Interviewer: The target is an SCP2 domain-containing protein from a Candidatus Melainabacteria bacterium: MPYFTNTDELYTVMDRLWTYIKSEEEICGKLLGSKLVVRFKYKDPDGVITIDGSDGQELRFHFGDCEIQPDVEMTMKSDVAHNFWLGKEPPAVALLQGRIVSKGPVHKALALLPVIKPTFKIYPSIYEENSSKSA

The starting nanobody, numbered sequentially along its chain, is: QVQLQESGGGLVQAGGSLRLSCAASAALDESYLMGWYRQAPGKERAAAAAASADGVASAADSVKGRFTISRDNAKNTVYLQMNSLKPEDTAVYYCAALNLIDTRKKYWGQGTQVTVSS

Backbone model:
């Protein structure tokens, strides 16, 4: 069973997630220190989310296609993304197995995993707030 | 061309341990993920464990808690410590190196047989 029934549900959940991350000064500040632009390309349902930390000042995010050029682009099924935020998708194995396919220096994004790990415990409540599905 | 050479495979009784090694023929910089696949008889090749140069390491759920991957960047070598081995761990184990700038670029070892007897 897919964890997201359509793109609108995917975007609703991801908007809450990234809004939470942006509001967390320690997490957001460390992400801004990277100055990365990361694009997530999701499938089943399809979606595109661009996280822009390039100016080091404000973390911005965009849904759907946009003109911003990413440093790192990651493609995966939406269920893989869901399991990642639950802390159930080992990212190094996912990359090796091809569940995540990337272009650009994804090792720089991997280095940010300790920064975002505290969010894993919050994600279930973010997902369940407007969803009829539970893990 | 980067060549990967596995060693450490063999026959072991259930409950036993083995340590696999994989040495790369050239330095692999921080843009490479190194890891292990395994292919059991009649099954598709599946990733078992992987480690980045900066210490991000993980193992597949099927071996979590029993297999530990480690990486020695100075020796361009990755290790797989396999503990509490089960007959279902019997497989050819392949070392792999994945380019993290373009994950379509991948290098494979020749494979080493691990056989776990009951």
């Amino acid at each position: 069973m897919p964890y997201f029934t359509n793109t609108d549900e995917l975007y609703t959940v991801m908007d809450r997630l990234w809004t939470y991350i942006k509001s967390e000064e320690e997490i957001c500040g460390k992400l801004l220190g990277s100055k990365l632009v990361v694009r997530f390309k999701y499938k089943d349902p399809d979606g595109v989310i661009t996280i822009d930390g390039s100016d080091g000042q404000e973390l911005r995010f965009h849904f759907g296609d946009c003109e911003i050029q990413p440093d790192v682009e990651m493609t995966m099924k939406s269920d893989v993304a869901h399991n990642f935020w639950l802390g159930k998708e080992p990212p190094a194995v996912a990359l090796l197995q091809g569940r995540i396919v990337s272009k650009g220096p994804v090792h720089k994004a991997l280095a940010l995993l300790p920064v975002i790990k505290p969010t894993f415990k919050i994600y279930p409540s973010i997902y369940e707030e407007n969803s009829s599905k539970s893990a | 061309q980067v060549q990967l050479q596995e060693s450490g495979g063999g026959l072991v009784q259930a409950g036993g341990s083995l340590r696999l090694s994989c040495a790369a023929s050239a330095a692999l910089d921080e843009s490479y993920l190194m890891g292990w696949y395994r292919q059991a008889p009649g099954k598709e090749r599946a990733a078992a464990a992987a480690a980045s140069a900066d210490g991000v390491a993980s193992a597949a759920d099927s071996v979590k808690g029993r297999f530990t991957i480690s990486r020695d960047n100075a020796k361009n070598t990755v290790y797989l410590q396999m503990n509490s081995l089960k007959p279902e761990d019997t497989a050819v184990y392949y070392c792999a190196a994945l380019n993290l700038i373009d994950t379509r670029k991948k290098y494979w070892g020749q494979g080493t047989q691990v056989t776990v007897s009951s």

Designer: Every structure and outcome here is a computed prediction, and no affinity is measured.

Interviewer: What does D54P do? The binder's D54, in CDR2, only grazes target H107 and A111.

Designer: It is predicted to weaken binding. Proline makes no lasting target contact, and binder A47 loses its hold on target L96 and Q97, although neighboring residues gain some packing. The rigid ring may reshape the loop.

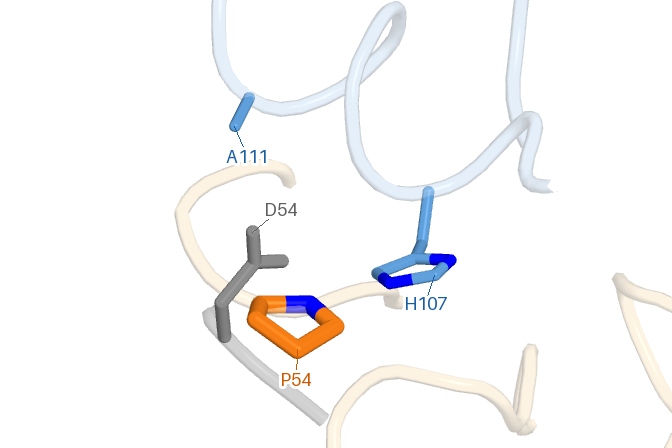
D54P is shown near target H107 and A111, with the old side chain gray, the new one orange and target residues blue. The close-ups each come from a single predicted structure, whose polar contacts are dashed; the description keeps to bonds found in a majority of the models.

Interviewer: What about E30D+I101H? In CDR1, E30 rests against target H107, while I101 in CDR3 shares a backbone hydrogen bond with target G104.

Designer: Predicted affinity is lower. Both contacts survive, and the new histidine also leans on target G104 and P105, so the contacts explain little and neither edit can be singled out.

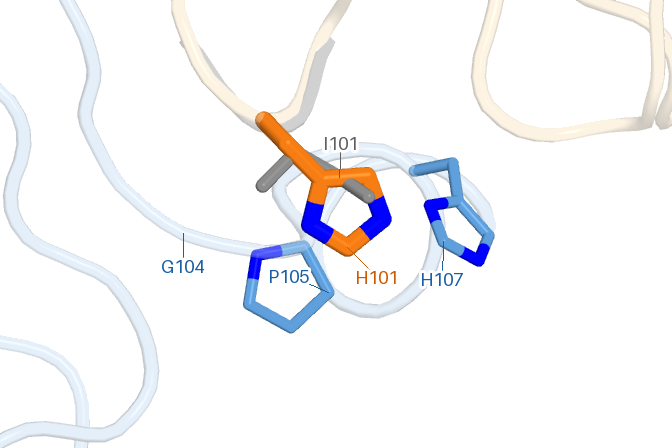
I101H is shown with target G104, P105 and H107.

Interviewer: And S31E, where the CDR1 serine just brushes target H107?

Designer: Predicted affinity is essentially unchanged, so the starting design remains the incumbent. Glutamate stays equally peripheral, which probably leaves room for its charge. Binder S58 loses a hydrogen bond to target A92 without evident cost.

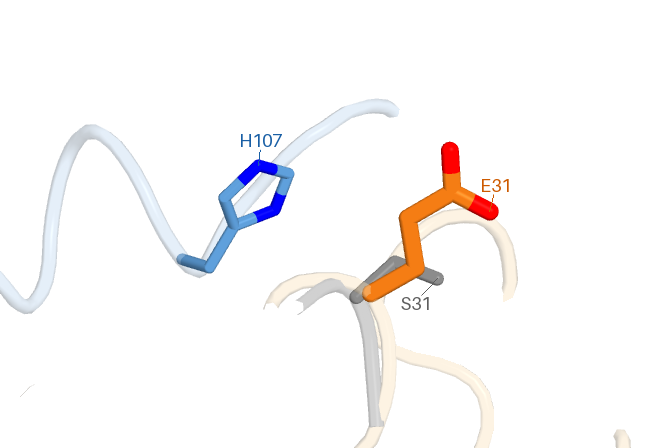
S31E is shown beside target H107.

Interviewer: How does D54Y fare, replacing the aspartate that skims target H107 and A111?

Designer: It is computed to be unfavorable. Tyrosine settles against H107, but binder E30 loses its contact there, so the ring may merely displace a neighbor. With proline also unfavorable, aspartate may suit the loop itself.

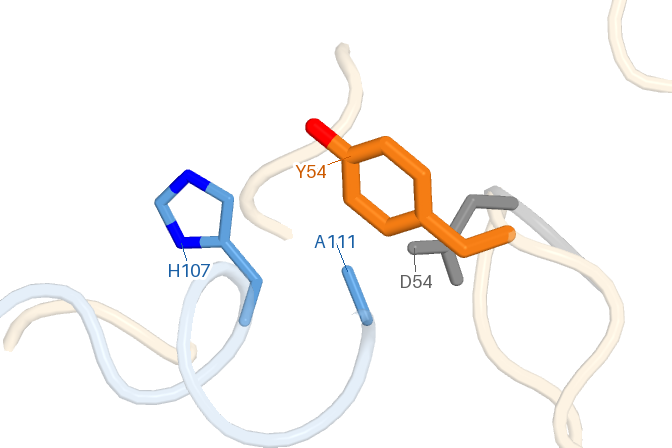
D54Y is shown with target H107 and A111.

Interviewer: E30S shortens the side chain lying against target H107. What follows?

Designer: Binding is predicted to stay about the same, and the incumbent stands. Serine hardly reaches H107, suggesting that glutamate's charge and contact contribute little.

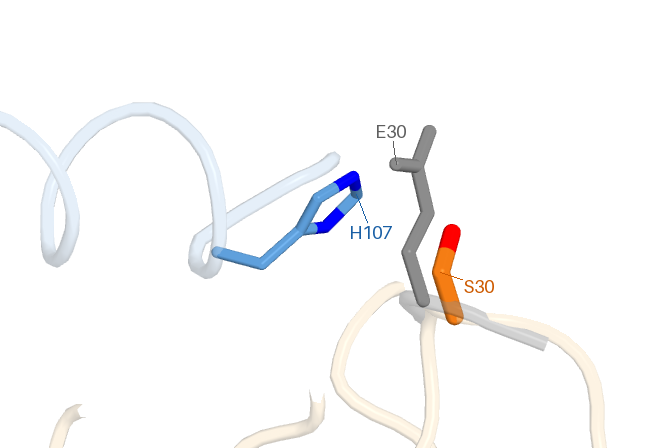
E30S is shown next to target H107.

Interviewer: Take S58I+I101S. In CDR2, S58 touches target P90 and hydrogen-bonds to the backbone of A92 and V93. I101 pairs with the backbone of target G104.

Designer: The pair is predicted to weaken binding sharply, and the binder cannot be placed reliably. Branched isoleucine might crowd the start of the target helix, but the edits cannot be separated.

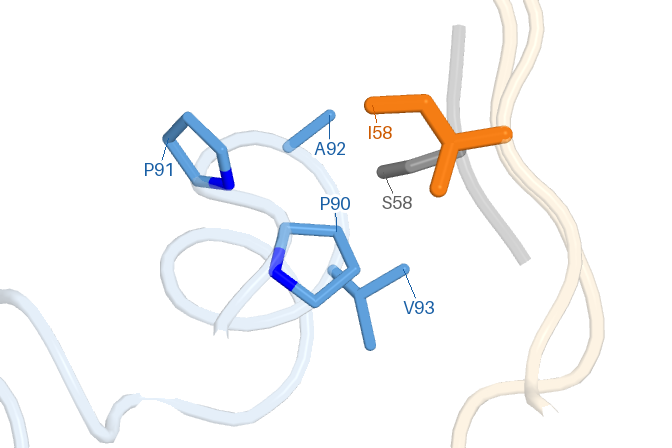
S58I is shown with target P90, P91, A92 and V93.

Interviewer: What does S58F do alone to that serine beside target P90, A92 and V93?

Designer: It is expected to reduce affinity greatly, leaving no trustworthy binding mode. Phenylalanine cannot make serine's side-chain hydrogen bonds, and its broad, rigid ring probably fits poorly here.

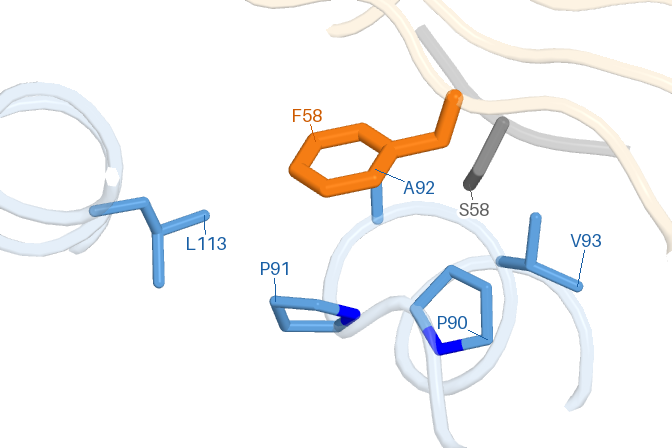
S58F is shown with target P90, P91, A92, V93 and L113.

Interviewer: Consider E30D+L100R. E30 meets target H107, while L100 in CDR3 lies against target V106 and H107 and makes a backbone hydrogen bond with V106.

Designer: Predicted affinity is far lower, and the complex becomes uncertain. Arginine would bring charge into a largely nonpolar spot, making it the likelier cause, though it is not isolated.

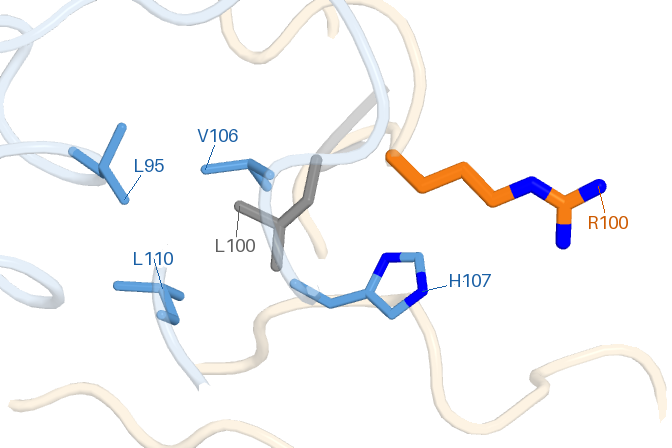
L100R is shown with target L95, V106, H107 and L110.

Interviewer: And L33A+G35M in CDR1? L33 contacts target A92 and L96, and G35 lightly touches L96.

Designer: Together they are predicted to destabilize the complex severely, with no dependable placement. Alanine would remove hydrophobic cover, while methionine may fill the space target L96 needs. Either could be responsible.

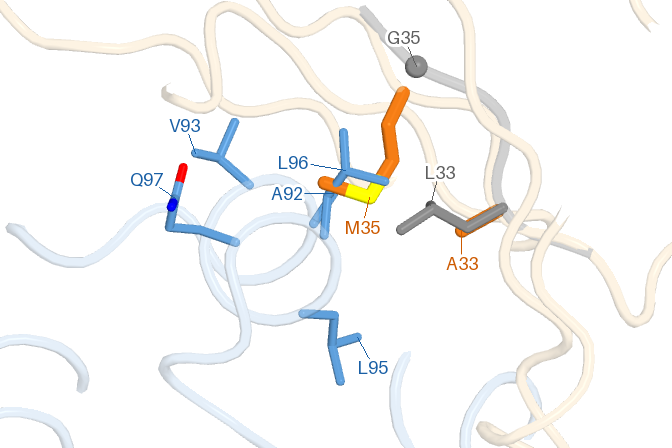
L33A+G35M is laid onto the incumbent's pose beside target A92, V93, L95, L96 and Q97.

Interviewer: How about E30S+A96N? E30 touches target H107, and the binder's A96, in CDR3, grazes the target's L96.

Designer: This variant is expected to reduce affinity. Both new residues make only faint contact, while binder L98 leaves target L95 and hydrogen bonds to target V93 and V106 disappear. Since E30S alone is neutral, asparagine is the likelier cause, perhaps being too large or polar there.

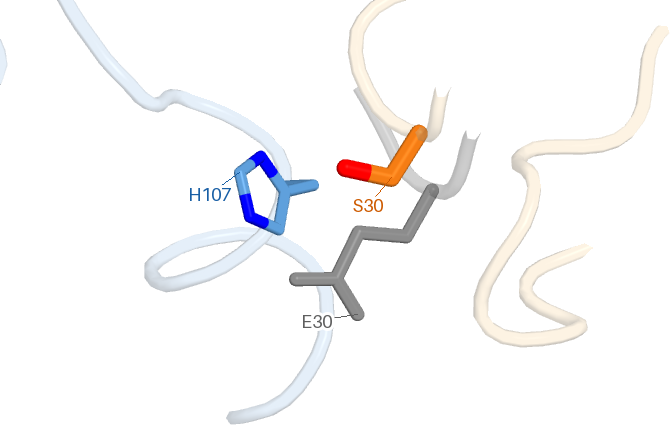
E30S is shown with target H107.

Interviewer: What happens with L33Q, at the leucine covering target A92 and L96?

Designer: Predicted affinity drops steeply. Glutamine touches A92 and hydrogen-bonds to its backbone but abandons L96, and binder S58 loses its bonds to A92 and V93. Even with another bond gained, from binder R45 to target Q97, polar contacts apparently cannot replace the hydrophobic cover.

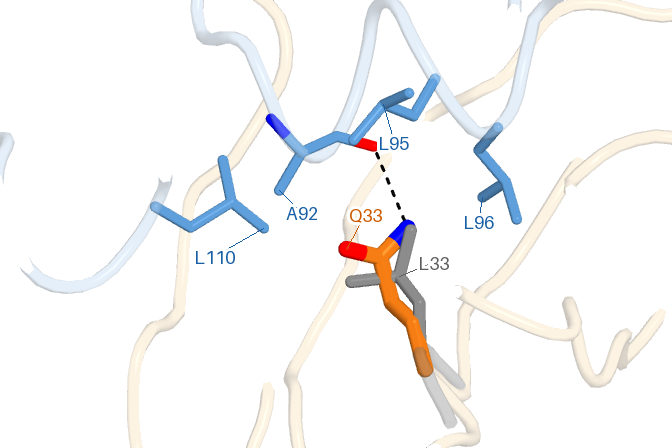
L33Q is shown with target A92, L95, L96 and L110.

Interviewer: Now L98I+L100H, both in CDR3. L98 sits against target L95 and L96, and L100 against target V106 and H107.

Designer: The combination is computed to be highly unfavorable. Isoleucine keeps only L96, and histidine keeps only its packing with V106. Hydrogen bonds to target L96, S102, G104 and V106 are lost, suggesting that the two leucines together help seat the loop.

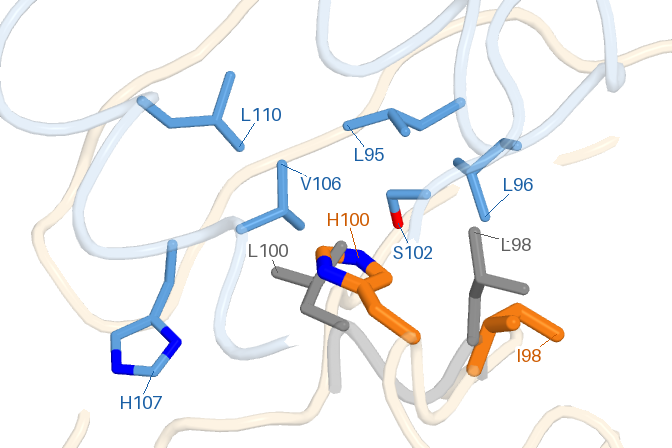
L98I+L100H is shown with target L95, L96, S102, V106, H107 and L110.

Interviewer: What about I101T, where isoleucine bonds to target G104 through its backbone?

Designer: There is no clear change in predicted affinity, so it is not carried forward. Threonine touches G104 without that bond. Other CDR3 hydrogen bonds are lost, but binder L100 gains one to target S102, so the rearrangement may roughly balance out.

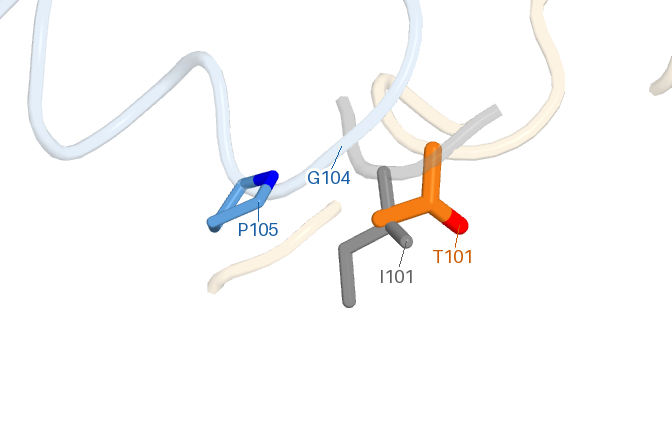
I101T is shown with target G104 and P105.

Interviewer: And G35A+I101V? G35 skims target L96, and I101 has its backbone bond to target G104.

Designer: They are predicted to weaken binding. Valine trades that bond for contact with target P105. Alanine scarcely touches L96, yet binder Y37 loses its hydrogen bond there. The added methyl may shift the packing, though neither edit is isolated.

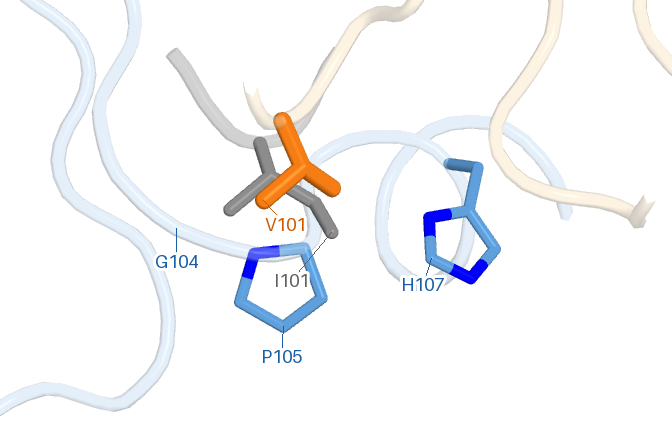
I101V is shown with target G104, P105 and H107.

Interviewer: L98N+L100I changes the leucine on target L95 and L96 and the one on target V106 and H107. What results?

Designer: Predicted affinity is much lower, and no convincing complex emerges. Asparagine would put a polar group against two leucines, and isoleucine branches closer to the backbone than leucine does. Either might unseat CDR3.

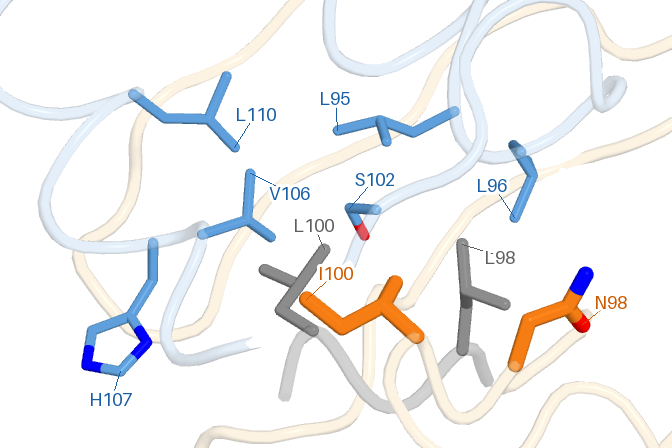
L98N+L100I is shown with target L95, L96, S102, V106, H107 and L110.

Interviewer: What does L100F do to the leucine against target V106 and H107?

Designer: Affinity is expected to hold roughly level, and the incumbent stays. The ring keeps both contacts and reaches target L110, but the backbone bond to V106 is lost, as is binder L98's contact with target L95. Gains and losses seem to cancel.

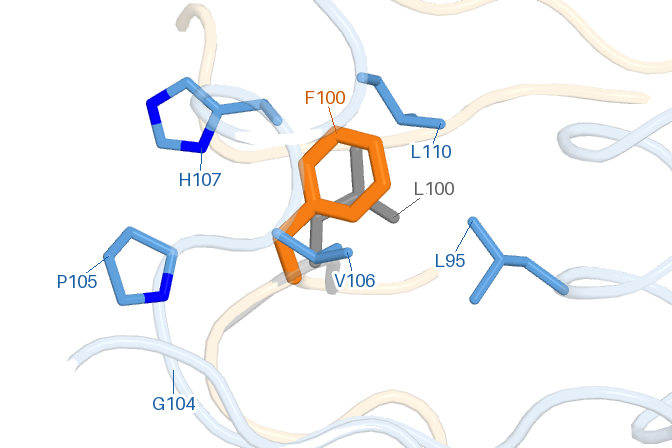
L100F is shown with target L95, G104, P105, V106, H107 and L110.

Interviewer: Take S31R+S58M. S31 brushes target H107, while S58 touches target P90 and bonds to the backbone of A92 and V93.

Designer: This variant is predicted to strengthen binding and becomes the incumbent. Methionine gives up the hydrogen bonds and lies along target P90, P91 and A92, while binder L100 now reaches target L110. Arginine only grazes H107. A flexible, unbranched chain may fit where phenylalanine and isoleucine seem not to, but the gain belongs to the pair.

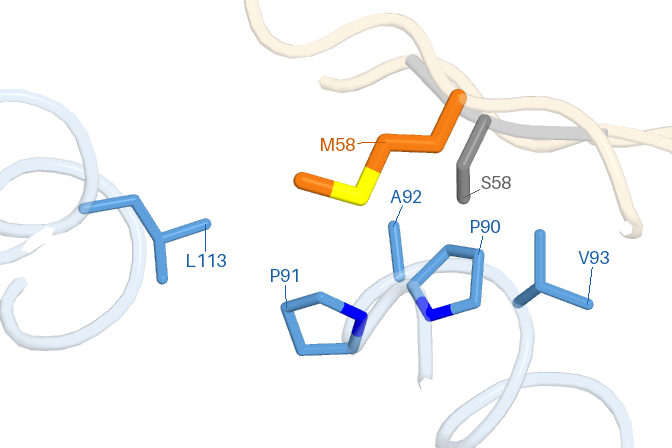
S58M is shown with target P90, P91, A92, V93 and L113.

Interviewer: And V56I in CDR2? In this incumbent, V56 makes only faint contact with target A92 and L110.

Designer: It is expected to enhance affinity and is carried forward. Isoleucine rests properly against L110, its extra carbon probably closing a small hydrophobic gap.

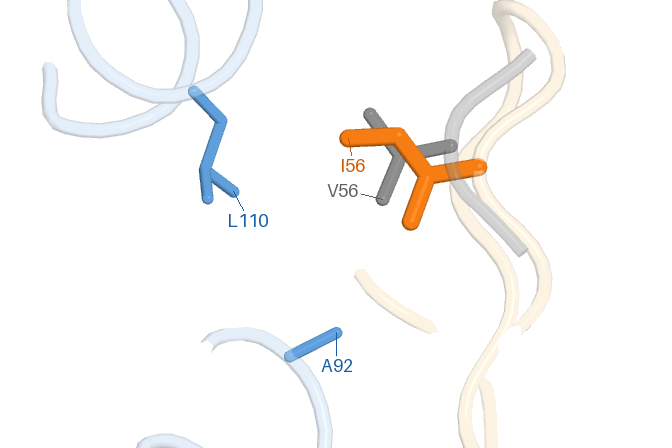
V56I is shown with target A92 and L110.

Interviewer: Which design comes out best overall?

Designer: The one carrying S31R+V56I+S58M, with a confidently modelled interface and much higher predicted affinity than the start: QVQLQESGGGLVQAGGSLRLSCAASAALDERYLMGWYRQAPGKERAAAAAASADGIAMAADSVKGRFTISRDNAKNTVYLQMNSLKPEDTAVYYCAALNLIDTRKKYWGQGTQVTVSS

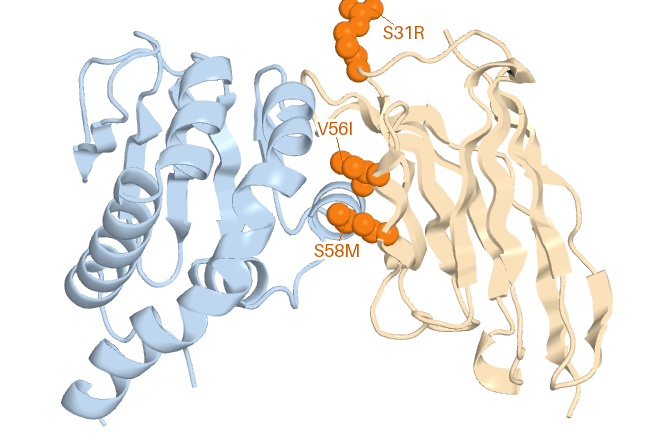
The final complex has the target in pale blue, the binder in pale orange and the side chains changed from the start as orange spheres.

Interviewer: So what does this target want from a binder?

Designer: The predictions favor hydrophobic cover for the target's A92, L95 and L96, supplied by binder L33, Y37, A47, A50 and L98. Binder Y37 and K106 also hydrogen-bond to the backbone of L96. Nearby, binder positions 35 and 96 appear best left small.

They also favor CDR3 running along target S102 to V106, with backbone hydrogen bonds from binder L100, I101 and T103. Position 100 suits leucine or phenylalanine, and 101 tolerates threonine. Isoleucine at binder 56 is favored against target L110, as is methionine at 58 along target P90 to A92, at least alongside R31. Binder positions 30 and 31 look permissive.

The predictions argue against glutamine at binder 33, phenylalanine at 58, and proline or tyrosine at 54. From paired edits, they also caution against polar, charged or beta-branched replacements for the leucines at 98 and 100.